The target is a ribbon-helix-helix domain-containing protein from Alphaproteobacteria, and the sequence here may be just one domain of it.

Target sequence: MEKRSITISKHKTSVSLEPEYWDIIDNISIEKGLSISGVIELIDKEKNGNNLASEIRVYALNYLIKLSKKSLV

The starting design is a 94-residue minibinder: SPDMARRIRKAHREMETFIRDFREQAEELWKKGPTKEIEELLKSIAKYENKAKIVKKILEDPSISDEKKIAELLKALMGVAKIANQLAKLKAQQ

Structure prediction before any mutation:
Amino acid sequence: MEKRSITISKHKTSVSLEPEYWDIIDNISIEKGLSISGVIELIDKEKNGNNLASEIRVYALNYLIKLSKKSLV
Amino acid sequence: SPDMARRIRKAHREMETFIRDFREQAEELWKKGPTKEIEELLKSIAKYENKAKIVKKILEDPSISDEKKIAELLKALMGVAKIANQLAKLKAQQ
Repeated sequence: MEKRSITISKHKTSVSLEPEYWDIIDNISIEKGLSISGVIELIDKEKNGNNLASEIRVYALNYLIKLSKKSLV
Repeated sequence: SPDMARRIRKAHREMETFIRDFREQAEELWKKGPTKEIEELLKSIAKYENKAKIVKKILEDPSISDEKKIAELLKALMGVAKIANQLAKLKAQQ
């Protein structure tokens, strides 16, 4: 588990994830041209009341699906 | 949660679709010209066909947490994404 302090909408929060998730989020950050905090804020806006760490995990899962789709085209 | 479980199962079904499509494409490449690289790709596809079955059993086990289920599915998808990339490289070398 790797813990990071993330600022979302001017509020500081702590997120703990397995290191491979942070690697995937780093890749998303580069792809979207957003900071790590910007990526997590985007996810937080869409979470519909679900736990943020759980939503980040599923977002990473869907990112890998997207990468696999790009290779099919 | 029921919503999270549905999203996890959906991602697994998408992974199964990718693996099936990748096998079809790899077999088409093999028919056009067998190579060692295509043989290794087919071996990787077979590995992840088996992994997808193992992950399916994990997803069907109610004693396993959603976090653990997502982690196992993520590991499998990382491998499937590498297969997708290798398939794209081999298609470009025609």

The target's site is mostly helical. Nonpolar side chains, including Y21, I24, V58, L61, L64, I65 and L72, lie alongside charged E18, E20, E55, R57 and K69. The binder meets them with its first and third helices.

All structures and shifts in affinity here come from computation, not experiment. Each design changes the binder and is compared with the running best, which stays the same unless a change is carried forward.

What happens with L to Y at position 73 plus A to E at position 88? In helix 3, L73 rests on target L61, while A88 grazes target S71.

Result: Predicted affinity is much lower, and the binder cannot be placed reliably. Crowding by tyrosine or the new charge could be responsible, but this design cannot separate them.

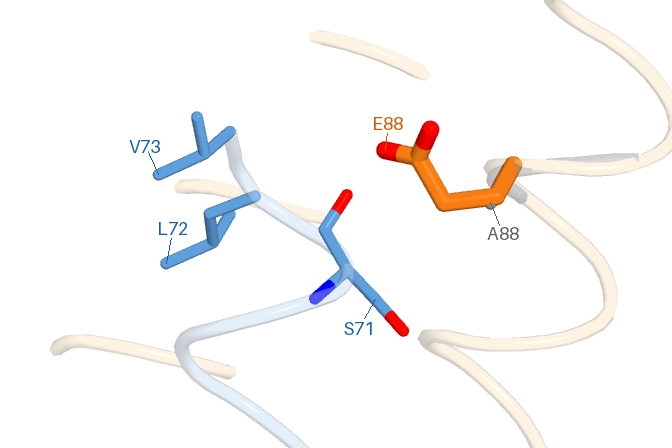
A to E at position 88 near target S71, L72 and V73, overlaid on the earlier pose, with the old side chain gray, the new orange and the target blue. In every panel, a dashed line is a polar contact in that particular model; the text counts only contacts that most of the models share.

How about A to T at position 84, where helix 3 touches target S68?

Result: Predicted affinity is about the same. Threonine keeps that contact and reaches target S71 and L72, so extra contact alone need not help.

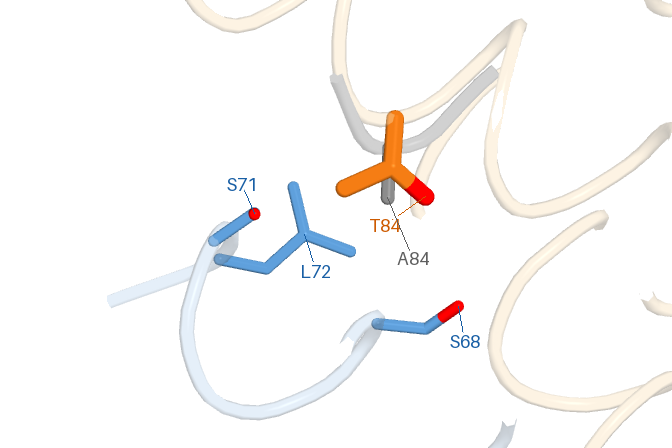
A to T at position 84, with target S68, S71 and L72.

In helix 1, R7 forms a salt bridge with target E55 and leans on V58. What does R to H at position 7 do?

Result: The design has far lower predicted affinity and an uncertain binding arrangement. Histidine is shorter and mostly neutral, so it probably cannot replace the charge pairing.

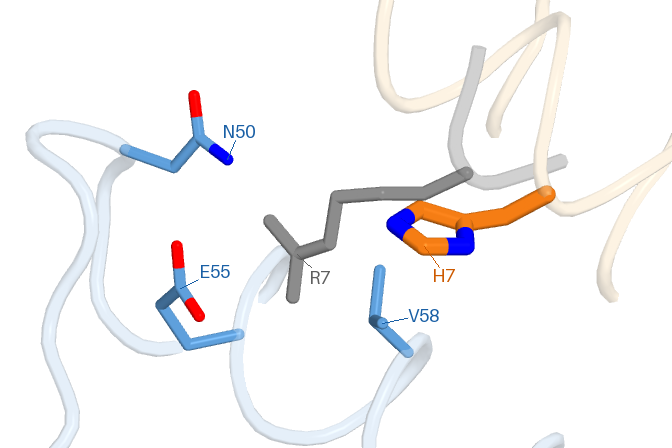
R to H at position 7, with target N50, E55 and V58.

What if the leucine against target L61 becomes acidic, with L to D at position 73?

Result: Predicted affinity is lower. Aspartate still meets L61, and binder N85 gains a hydrogen bond to target S71, while binder A84 leaves target S68. Holding a charge against a nonpolar side chain is likely costly.

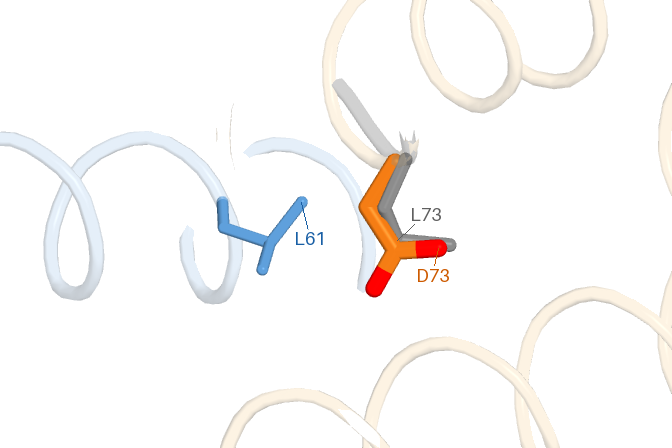
L to D at position 73, beside target L61.

How does R to F at position 7 fare, replacing the arginine that contacts target E55 and V58?

Result: Predicted affinity is much lower. Phenylalanine sits against target L61 and N62 instead. Binder A71 and K75 pick up target E18 and E20, respectively, while binder L77 loses target I65. Like histidine, phenylalanine lacks arginine's long, charged reach, which suggests the bridge to E55 matters.

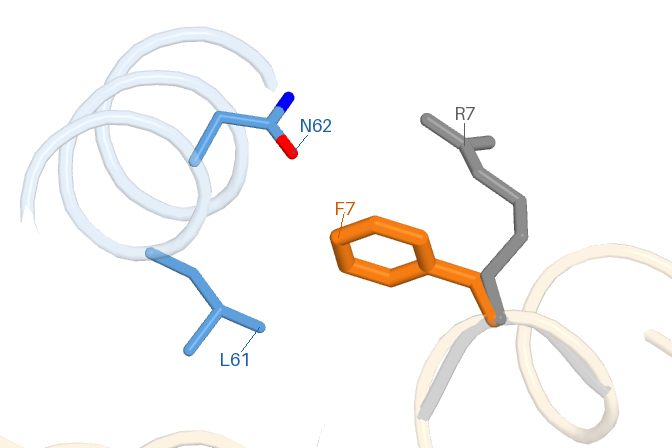
R to F at position 7 near target L61 and N62, with the old binder overlaid on the new pose.

M4, in helix 1, lies against target V58. What follows from M to F at position 4?

Result: Predicted affinity is far lower, with no dependable model of the complex. A rigid ring may not fit where flexible methionine does.

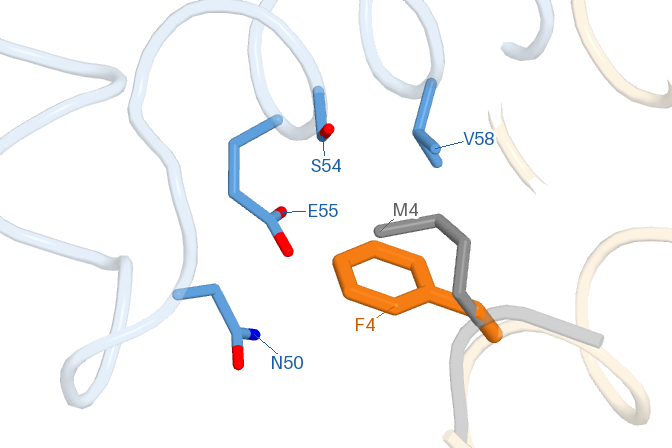
M to F at position 4, with target N50, S54, E55 and V58.

What about D to L at position 21, a helix 1 residue that only brushes target L72?

Result: Predicted affinity is higher, and this becomes the running best. Leucine settles against L72, plausibly giving it a nonpolar partner in place of a charge. The gain comes even though binder E14 loses its salt bridge to target K69.

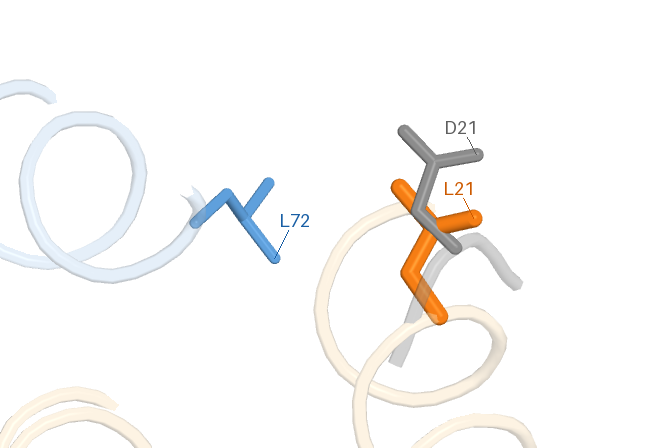
D to L at position 21, beside target L72.

In helix 3, K75 has no consistent target contact, and K91 skims target S71, L72 and V73. What do K to N at position 75 and K to I at position 91 do together?

Result: The pair gives much lower predicted affinity. Neither new residue steadily touches the target, so the contacts do not explain the drop.

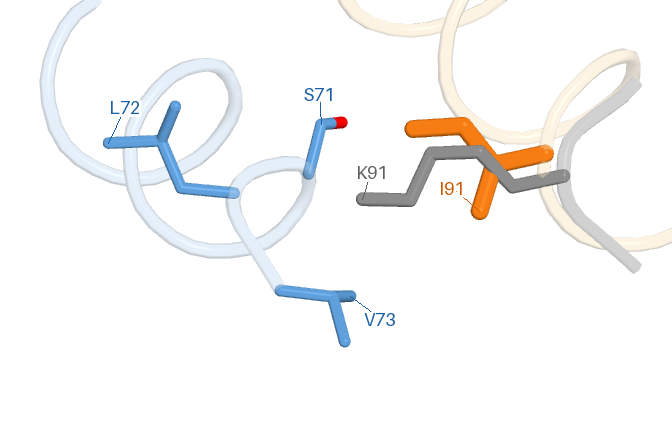
K to I at position 91, with target S71, L72 and V73.

E14, in helix 1, now rests on target I65. What comes of reversing its charge, with E to K at position 14?

Result: Predicted affinity is essentially unchanged. Lysine also lies against I65, suggesting that the side chain's carbon stretch matters more here than its charge.

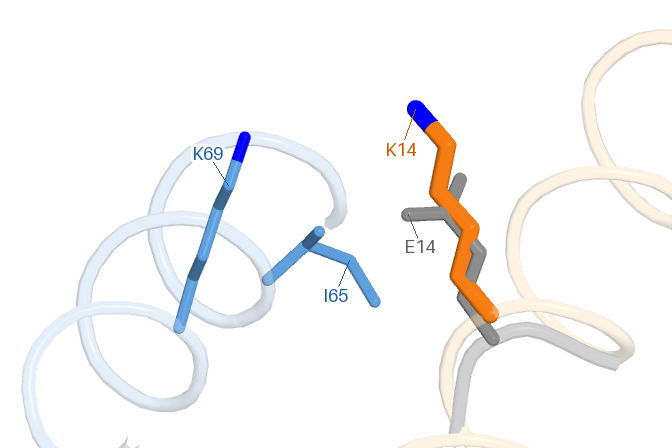
E to K at position 14, with target I65 and K69.

How does L to F at position 73 play out, at the contact with target L61?

Result: Predicted affinity is far lower, and the binder's placement is unresolved. Phenylalanine is nonpolar like leucine, so size or shape is the likely problem.

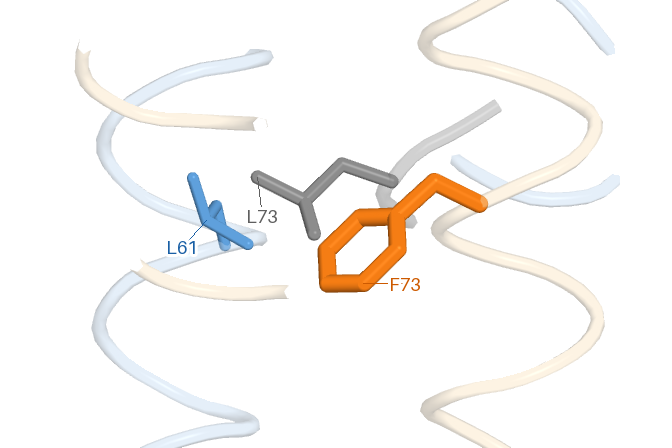
L to F at position 73, beside target L61.

What about L to V at position 73 with L to F at position 77? Both helix 3 leucines touch target L61, and L77 also meets target L64 and I65.

Result: Predicted affinity ends up much lower. Both positions keep their partners, but binder E67 moves from target R57 to S54, and binder F22 loses target S68. The new shapes may shift the helices, though neither change can be blamed alone.

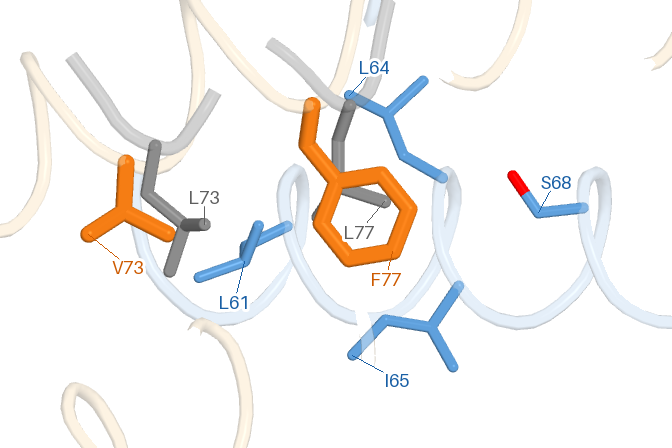
L to V at position 73 and L to F at position 77, with target L61, L64, I65 and S68.

In helix 3, I70 sits among target Y21, R57 and L61. What is the effect of I to W at position 70?

Result: Predicted affinity is far lower. Tryptophan contacts target R57, V58 and L61 and makes a backbone hydrogen bond to Y21, while binder E67 loses R57 altogether. The bulky ring may keep the helix from seating well.

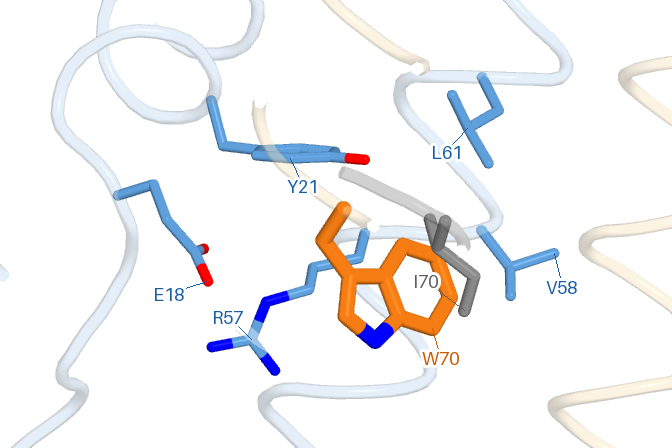
I to W at position 70, with target E18, Y21, R57, V58 and L61.

What does M to L at position 4 do, where methionine now touches target S54 and V58?

Result: Predicted affinity hardly moves. Leucine only grazes those residues, while binder R7 gains contact with V58, perhaps compensating.

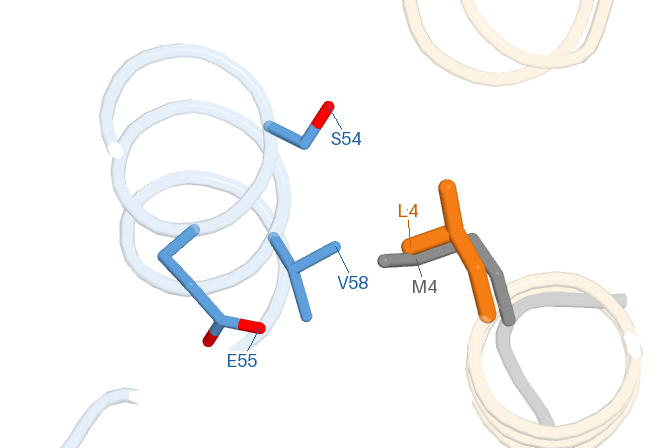
M to L at position 4, with target S54, E55 and V58.

What happens with I to A at position 70, shortening the side chain that meets target Y21, R57 and L61?

Result: Predicted affinity is higher, and the change carries forward. Alanine gives up that packing and makes a backbone hydrogen bond to Y21. Binder M4 trades target V58 for R57, binder R7 picks up V58, and binder E67 loses its salt bridge to R57. Tryptophan makes the same kind of hydrogen bond, so alanine's small size is the likelier advantage.

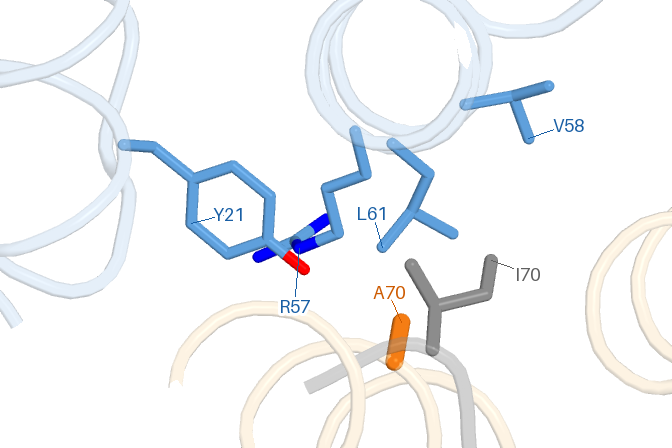
I to A at position 70, with target Y21, R57, V58 and L61.

L74, in helix 3, nestles among target E20, Y21, I24, A60, L61 and L64. How does L to W at position 74 fare?

Result: This design has much lower predicted affinity and no clear way of docking. Leucine probably fills the pocket already, leaving no room for tryptophan.

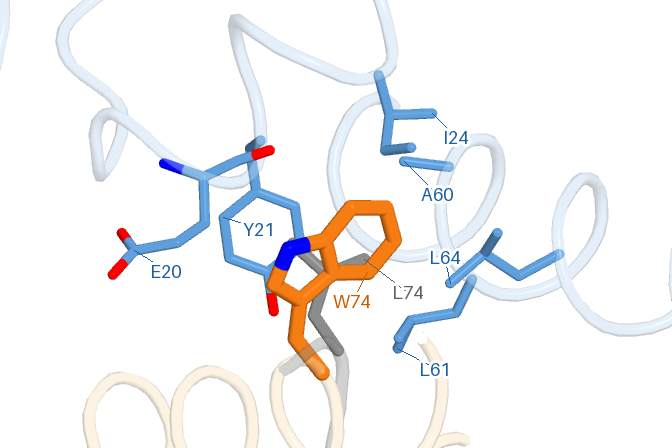
L to W at position 74, with target E20, Y21, I24, A60, L61 and L64.

What about F to L at position 18 with A to F at position 71? In helix 1, F18 covers target I65, S68, K69 and L72. In helix 3, A71 touches target E18 and has a backbone hydrogen bond to target Y21.

Result: Predicted affinity is higher, and both changes are kept. Binder L18 retains I65 and K69, while F71 keeps alanine's contacts and adds target E20. Binder D3 gains a hydrogen bond to target N50, while binder K75 and M78 lose packing with target E20 and I24, respectively. The ring's wider coverage may help, but neither change is tested alone.

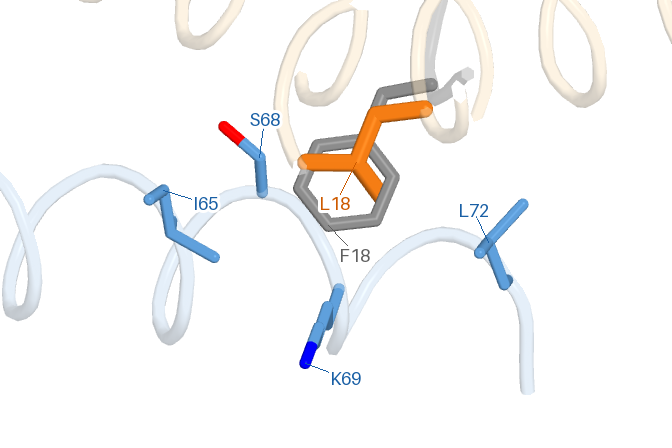
F to L at position 18, with target I65, S68, K69 and L72.

The best design overall combines F to L at position 18, D to L at position 21, I to A at position 70 and A to F at position 71. Its predicted affinity is much higher than the starting design's, and its interface is modelled with confidence.

Final sequence: SPDMARRIRKAHREMETLIRLFREQAEELWKKGPTKEIEELLKSIAKYENKAKIVKKILEDPSISDEKKAFELLKALMGVAKIANQLAKLKAQQ

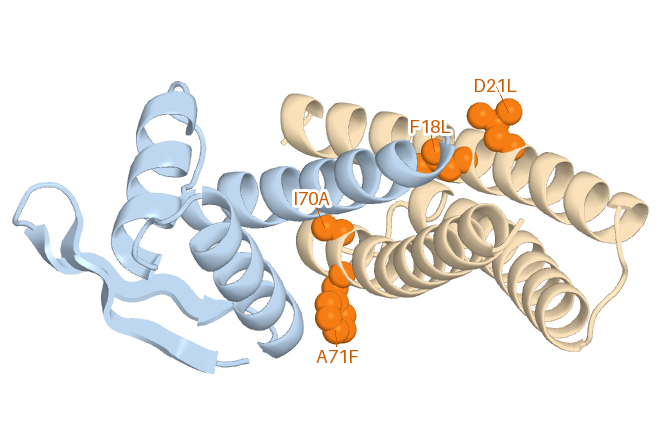
The final complex, with the target pale blue, the binder pale orange and side chains that differ from the start as orange spheres.

For this target, the predictions favor a core of leucines at binder positions 73, 74 and 77, gathered around target L61. Next to it, they favor small alanine at position 70, by target Y21. In helix 1, they prefer arginine at position 7 to pair with target E55, methionine or leucine at position 4, and nonpolar leucine at position 21 against target L72. Leucine at position 18 and phenylalanine at position 71 are favored as a pair, while position 14 accepts either charge and position 84 takes alanine or threonine.

The predictions argue against aromatic rings at binder positions 4, 7, 70, 73 and 74, and against a negative charge at position 73. Lysines 75 and 91 are also worth keeping, since replacing them together sharply lowers predicted affinity.